The target is a bacterial HicB family antitoxin from a type II toxin-antitoxin system.

Target sequence: MLAVYQITLEIQQLPEGPYLGTSPELPGLIVQAGTAEEVVALAPGIAKDLIEVMRETGQSLPVGLEPLEHPFRVTVIVPA

Starting nanobody, numbered sequentially rather than by an antibody scheme: QVQLVESGGGLVQAGGSLRLSCAASGFTSDILLMAWFRRAPGKEREFVAAIIPGVDETYYADSVKGRFTISRDHAKNTVSLQMNSLRPEDTAVYYCAAASGSISPGFLPRAFKYWGQGTRVTVSA

A model of the two together, with the target as the first chain:
């Protein structure tokens, strides 16, 4: 099975200043970095690692994890 | 240095409730995630529940959803696990754990740097 997946990355700024990224489709994906752009850049690699671990340990993938569809949308951050 | 101390374990009959507490000392702002794990006799540690301290977002293993509630007391720097509707299969040593750093690739034991000594919960039929 060779699907490419898509996830929603929810990003919020913590009161202390850093940004936190989580995903409703992938509950174990938790990323904190100094900028929102850094969170976006790190998340795909961490998500891939999580999915690989789930497969290697025989865990079922989360129900909300969907294959990548075409066309797909990407929200980008534009500095002011 | 971070130290975690669990309390609240004991013997309880099936259908009963227990509240576990985890007191953290030496807590630093780099703690990303706090969690409860458990180890039943002859089994490996398994994830029970987690909370992100900065925003109090919570996560649960499917086996405990609806029965267990993780919470945090910000003023006392404690994390609690309210366990309701206990079953014999909930019998285990329960561990408090904390992950430091910027990244958590899941709720695997190896992602957590700090561990308590554990508190034993026994649920009799």
């Amino acid at each position: 099975m060779l699907a490419v997946y898509q996830i929603t990355l929810e990003i919020q700024q913590l009161p202390e200043g850093p940004y936190l990224g989580t995903s409703p489709e992938l509950p174990g994906l938790i990323v904190q970095a100094g900028t929102a752009e850094e969170v976006v850049a790190l998340a795909p690699g961490i998500a891939k690692d999580l999915i690989e671990v789930m497969r290697e340990t025989g865990q079922s993938l989360p129900v909300g994890l969907e294959p990548l569809e075409h066309p797909f949308r990407v929200t980008v951050i534009v500095p002011a | 240095q971070v130290q975690l101390v669990e309390s609240g374990g004991g013997l309880v009959q099936a259908g009963g409730s227990l509240r576990l507490s985890c007191a953290a000392s030496g807590f630093t702002s780099d703690i990303l995630l706090m969690a409860w794990f458990r180890r039943a006799p002859g089994k490996e540690r398994e994830f029970v529940a987690a909370i992100i301290p900065g925003v109090d977002e919570t996560y649960y293993a499917d086996s405990v959803k609806g029965r267990f509630t993780i919470s945090r007391d910000h003023a006392k720097n404690t994390v609690s696990l309210q366990m309701n509707s206990l079953r014999p299969e909930d019998t285990a040593v329960y561990y408090c754990a904390a992950a430091s750093g910027s990244i958590s690739p899941g709720f695997l034991p190896r992602a957590f740097k700090y561990w308590g000594q554990g508190t034993r919960v026994t649920v009799s039929a």

All structures and outcomes here are computed rather than measured, so real binding may differ.

## Candidate 1

Problem: What happens when I103Y and P105F put two aromatic rings into the binder's CDR3 loop?

Solution: The pair is predicted to stabilize the complex, and this candidate becomes the reference, the design that later changes build on. Binder Pro105 only grazes the target, whereas Phe105 lies against its helical residues Ile46, Asp49, Leu50 and Val53. Tyr103 keeps target Ile46 and adds Val31. The extra buried surface probably outweighs binder Leu108 loosening from target Val53.

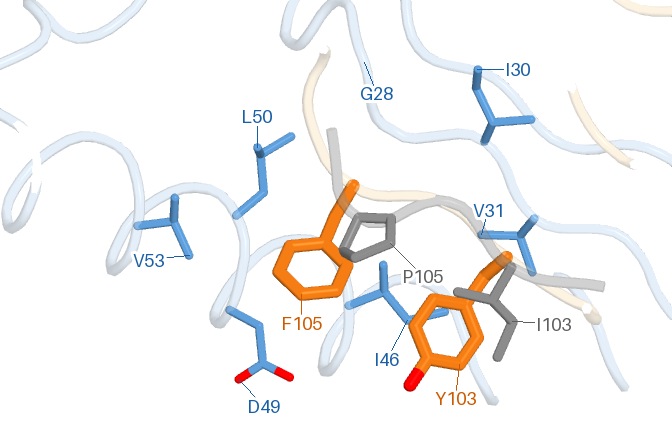
P105F and I103Y near target Val31, Ile46, Leu50 and Val53, with old side chains gray, new ones orange and target residues blue. Here and below, any dashes link polar atoms that lie close in one sampled model; the text goes by what most predictions agree on, which may be fewer bonds.

## Candidate 2

Problem: How does the binder fare with V55T and Y59M in CDR2?

Solution: It ranks lower, so the reference stays. Binder Val55 rests on target Gln12 and Leu20, while Tyr59 only brushes the target. Threonine may be too polar beside that leucine, but the candidate has no dependable pose to show this.

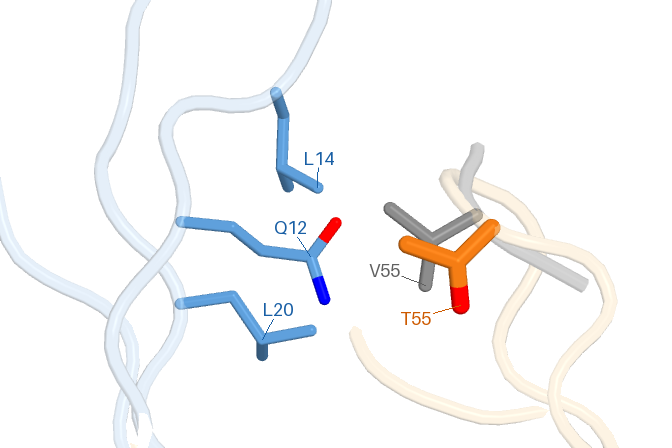
V55T beside target Gln12, Leu14 and Leu20.

## Candidate 3

Problem: What follows from I52A in CDR2 with Y103K and G106W in CDR3?

Solution: The modelled interaction gets far weaker, and the binder's placement becomes uncertain. In the reference, binder Ile52 covers target Leu20 and Ile30, Tyr103 meets target Val31 and Ile46, and Gly106 forms a backbone hydrogen bond with target Gly28. Lost nonpolar surface, a misplaced charge and crowding could each contribute.

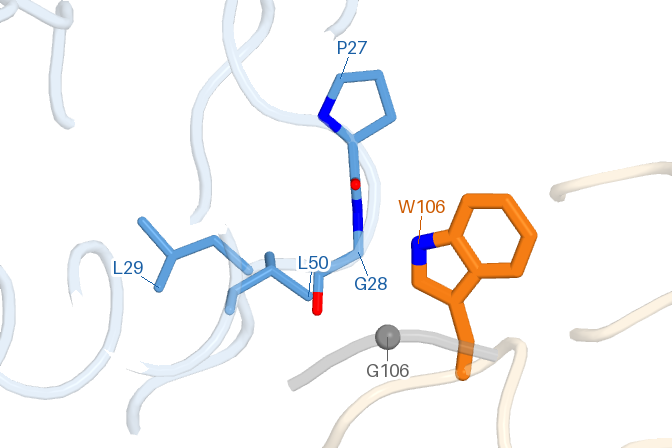
G106W with target Pro27, Gly28, Leu29 and Leu50.

## Candidate 4

Problem: Do L32P in CDR1 and G106A in CDR3 help or hurt?

Solution: By the model, this candidate is much less likely to bind, and no reliable arrangement emerges. Proline may distort CDR1 where binder Leu32 touches target Ile30 and Gln32. Even alanine's methyl group might disturb the backbone bond to target Gly28, though the two effects cannot be separated.

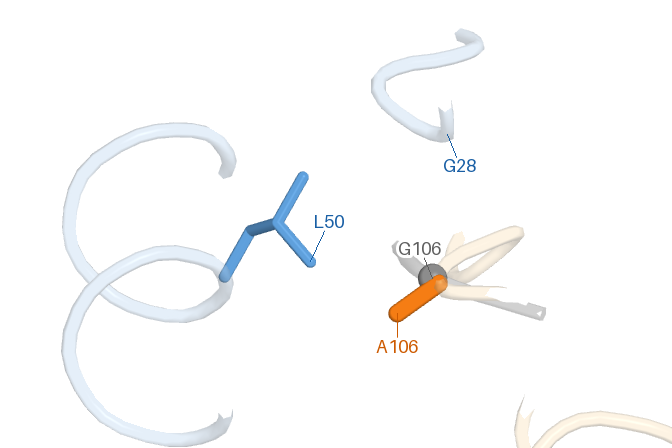
G106A laid onto the reference pose, near target Gly28 and Leu50.

## Candidate 5

Problem: Where does the binder rank with L33I in CDR1 plus S104R and R110Q in CDR3?

Solution: It ranks lower, with its new contacts unresolved. In the reference, binder Leu33 leans on target Ile30, Ser104 bonds to that residue's backbone, and Arg110 hardly reaches the target. A long, charged arginine at 104 may suit those nonpolar surroundings poorly.

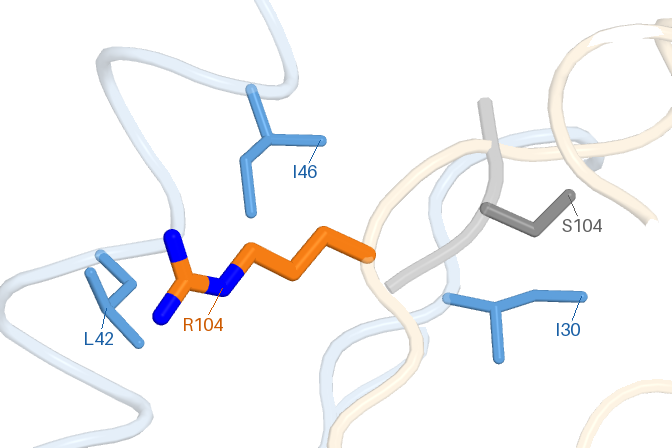
S104R among target Ile30, Leu42 and Ile46.

## Candidate 6

Problem: What should we expect of L33A in CDR1 with S104L and F105P in CDR3?

Solution: These changes are predicted to destabilize the complex. Alanine shortens a side chain touching target Ile30, and proline removes the ring lying along the target helix. Either loss could explain the result, and without a trustworthy pose, binder Leu104 cannot be judged.

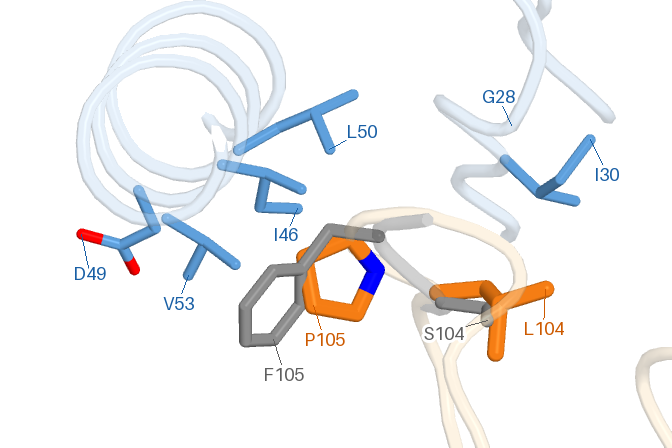
S104L and F105P with target Ile30, Ile46, Leu50 and Val53.

## Candidate 7

Problem: Suppose CDR2 takes G54A while CDR3 takes S102N and L108F. Which way does the prediction move?

Solution: The modelled interaction gets stronger, giving a new reference. Where binder Leu108 skims the surface, Phe108 settles against target Leu50, Val53, Met54 and Gln59, a largely nonpolar patch that plausibly suits a broad ring. Ala54 reaches target Leu14, and Asn102 keeps the backbone bond to target Gln32. Binder Arg110 also gains target Val53 and a salt bridge to Glu56, although binder Leu32, Ile52 and Val55 lose some contact.

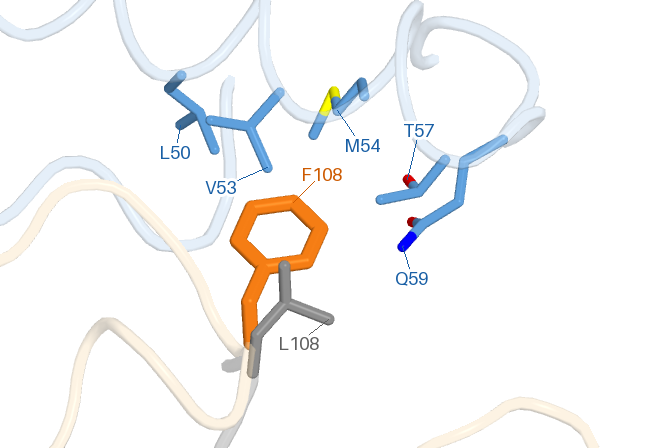
L108F against target Leu50, Val53, Met54 and Gln59.

## Candidate 8

Problem: How does CDR3 respond to the consecutive changes S104L, F105W and G106R?

Solution: The candidate ranks far lower and cannot be placed with confidence. Binder Ser104 and Gly106 form backbone bonds to target Ile30 and Gly28, with Phe105 between them facing the helix. Enlarging all three, especially the glycine, may prevent that close approach.

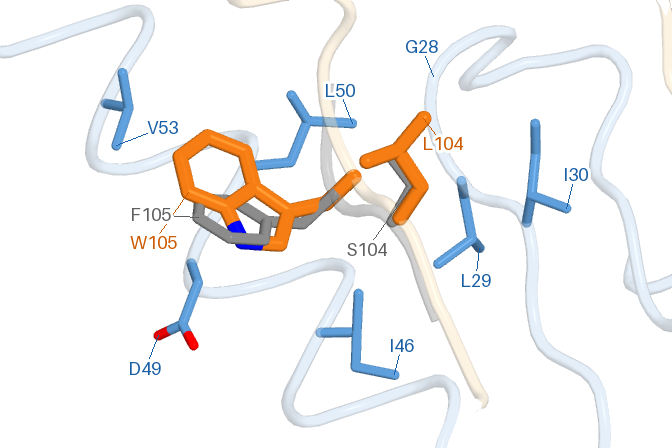
F105W and S104L near target Gly28, Ile30, Leu50 and Val53.

## Candidate 9

Problem: What is the effect of V55L in CDR2 with Y103I and F108M in CDR3?

Solution: Binding becomes less likely, by the model. Binder Leu55 and Ile103 still touch target Leu20 and Ile46 respectively, but Met108 retains only target Val53 from the ring's patch. Binder Arg110 also loses its salt bridge. Reduced helix coverage seems to cost more than binder Asn102 gains through added contact with target Gln32.

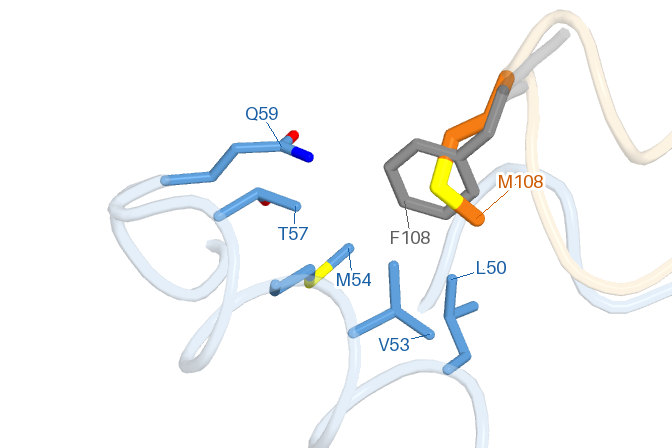
F108M beside target Leu50, Val53, Met54 and Gln59.

## Candidate 10

Problem: What if Y103V, F107L and F108N replace three CDR3 rings?

Solution: The set is predicted to destabilize the complex greatly, leaving its geometry unclear. In the reference, Tyr103 meets target Ile46, Phe107 covers target Pro27 and Gly28, and Phe108 sits on the helix. Smaller side chains probably bury less surface, and polar asparagine seems a poor partner for target Leu50 and Met54.

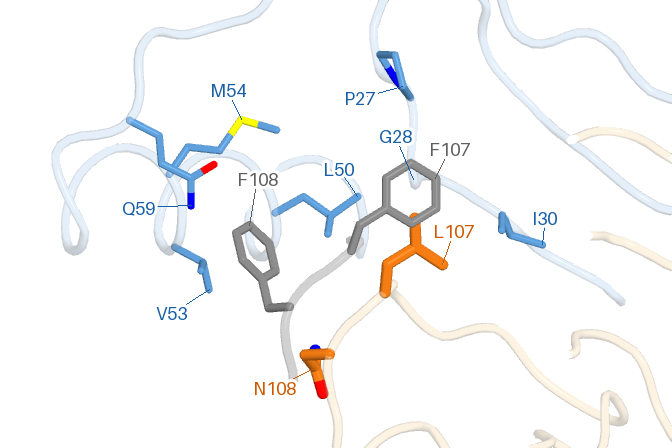
F108N and F107L with target Pro27, Gly28, Leu50 and Met54.

## Candidate 11

Problem: How do E57I in CDR2 and A99V and S104L in CDR3 affect the ranking?

Solution: The candidate ranks higher and takes over as the reference. Like serine, binder Leu104 touches target Ile30 and bonds to its backbone, so leucine is evidently tolerated here. Position 57 stays marginal, and 99 has no lasting target contact. Binder Leu32 and Ile52 recover contacts while Leu33, Val55 and Phe105 shed some, so the contacts do not clearly explain the gain.

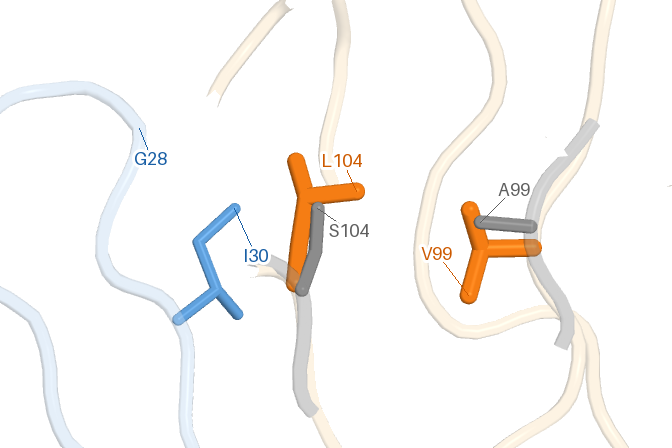
S104L and A99V with target Gly28 and Ile30.

## Candidate 12

Problem: F105T and F107I bring branched side chains into CDR3. What is the result?

Solution: The modelled interaction weakens. Binder Thr105 trades target Val53 for Ile46, Asp49 and Leu50, while Ile107 keeps target Gly28 but loses Pro27. Binder Phe108 also leaves target Met54, and the Arg110 salt bridge disappears. Touching more residues at 105 apparently cannot make up for these losses.

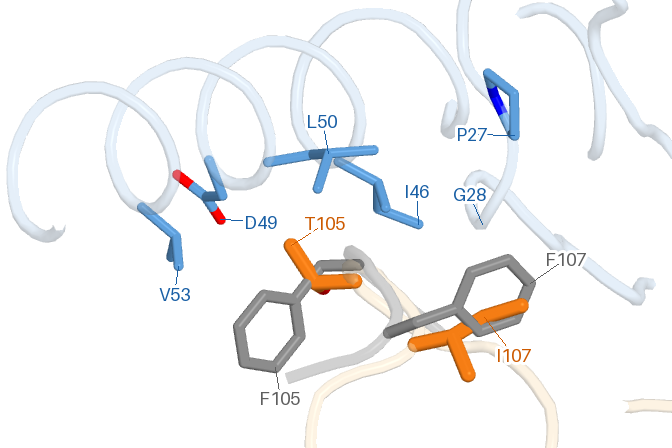
F105T and F107I near target Pro27, Gly28, Ile46 and Val53.

## Candidate 13

Problem: Is binding more or less likely with F105K, F107L and R110Y in CDR3?

Solution: The model makes it far less likely. Binder Lys105 leaves target Val53 for Ile46 and a salt bridge with Asp49. Leu107 preserves contact with target Pro27 and Gly28, and Tyr110 keeps target Val53 but loses the bridge to Glu56. The new ion pair may not repay the cost of stripping water from lysine.

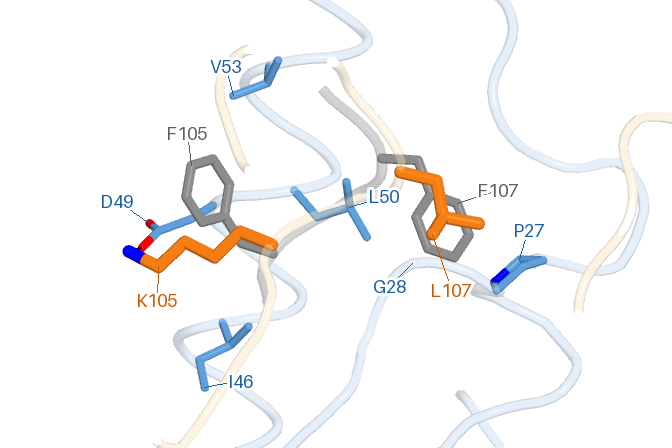
F105K and F107L with target Pro27, Gly28, Ile46 and Asp49.

## Candidate 14

Problem: What comes of pairing Y59K in CDR2 with Y103H in CDR3?

Solution: A large destabilization of the complex is predicted. Binder Tyr59 lies on target Pro27 and Ile30 in this reference, whereas Lys59 scarcely reaches Pro27. His103 still meets target Ile46, but with a smaller, more polar ring. Both changes plausibly weaken hydrophobic packing.

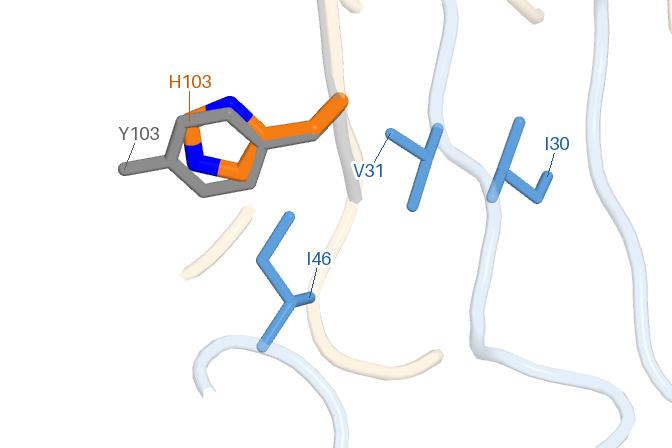
Y103H beside target Ile30, Val31 and Ile46.

## Candidate 15

Problem: Where do the CDR3 changes N102R, Y103I and F108L leave the binder?

Solution: It ranks below the reference. Binder Arg102 forms a salt bridge with target Glu38 but gives up the backbone bond to Gln32. Ile103 slips off target Ile46, Leu108 barely reaches the helix, and Arg110 loses target Val53 and Glu56. The new charge pairing seems insufficient to offset so much loosening.

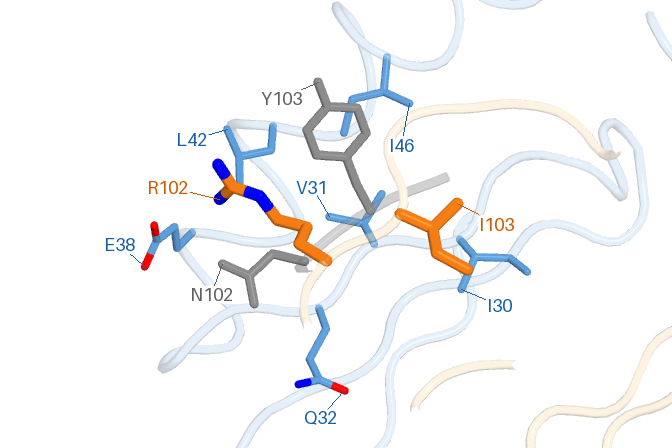
N102R and Y103I with target Val31, Gln32, Glu38 and Ile46.

## Candidate 16

Problem: What does the model make of L33V in CDR1 with R110I in CDR3?

Solution: It judges binding more likely, and both changes are kept. Binder Val33 sits against target Ile30, which Leu33 only grazes in the reference, and Val55 regains target Leu20. Ile110 loses both the contact with target Val53 and the salt bridge to Glu56, suggesting that the bridge is dispensable in this setting.

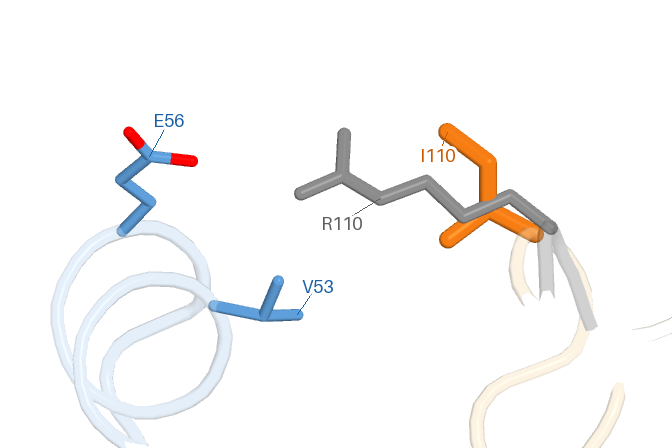
R110I near target Val53 and Glu56.

## What the predictions favor

Candidate 16 is the best design overall and ranks far above the start, combining the changes of candidates 1, 7, 11 and 16.

Final sequence: QVQLVESGGGLVQAGGSLRLSCAASGFTSDILVMAWFRRAPGKEREFVAAIIPAVDITYYADSVKGRFTISRDHAKNTVSLQMNSLRPEDTAVYYCAAVSGNYLFGFFPIAFKYWGQGTRVTVSA

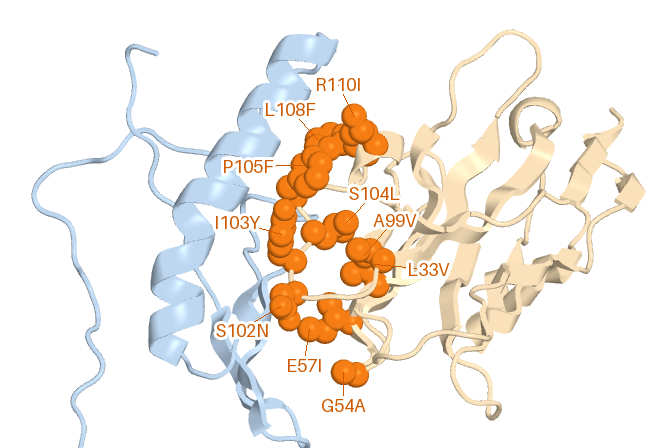
The final complex, with the target pale blue, the binder pale orange and side chains that differ from the start as orange spheres.

The predictions favor a CDR3 whose backbone bonds at binder positions 102, 104 and 106 to target Gln32, Ile30 and Gly28, with glycine at 106 and room for leucine at 104. Around this stretch they favor aromatic rings: Tyr103 on target Ile46, Phe105 and Phe108 on the target helix around Val53, and Phe107 on target Pro27 and Gly28. Nonpolar binder residues at 32, 33, 52, 54 and 55 cover the target's strands, and Tyr59 adds another ring beside target Pro27.

Because every candidate combines changes, these preferences remain inferences. They argue against enlarging binder Gly106, placing positive charges at 59 or along 102 to 106, and exchanging the rings for smaller or more polar side chains, even when a salt bridge comes in return.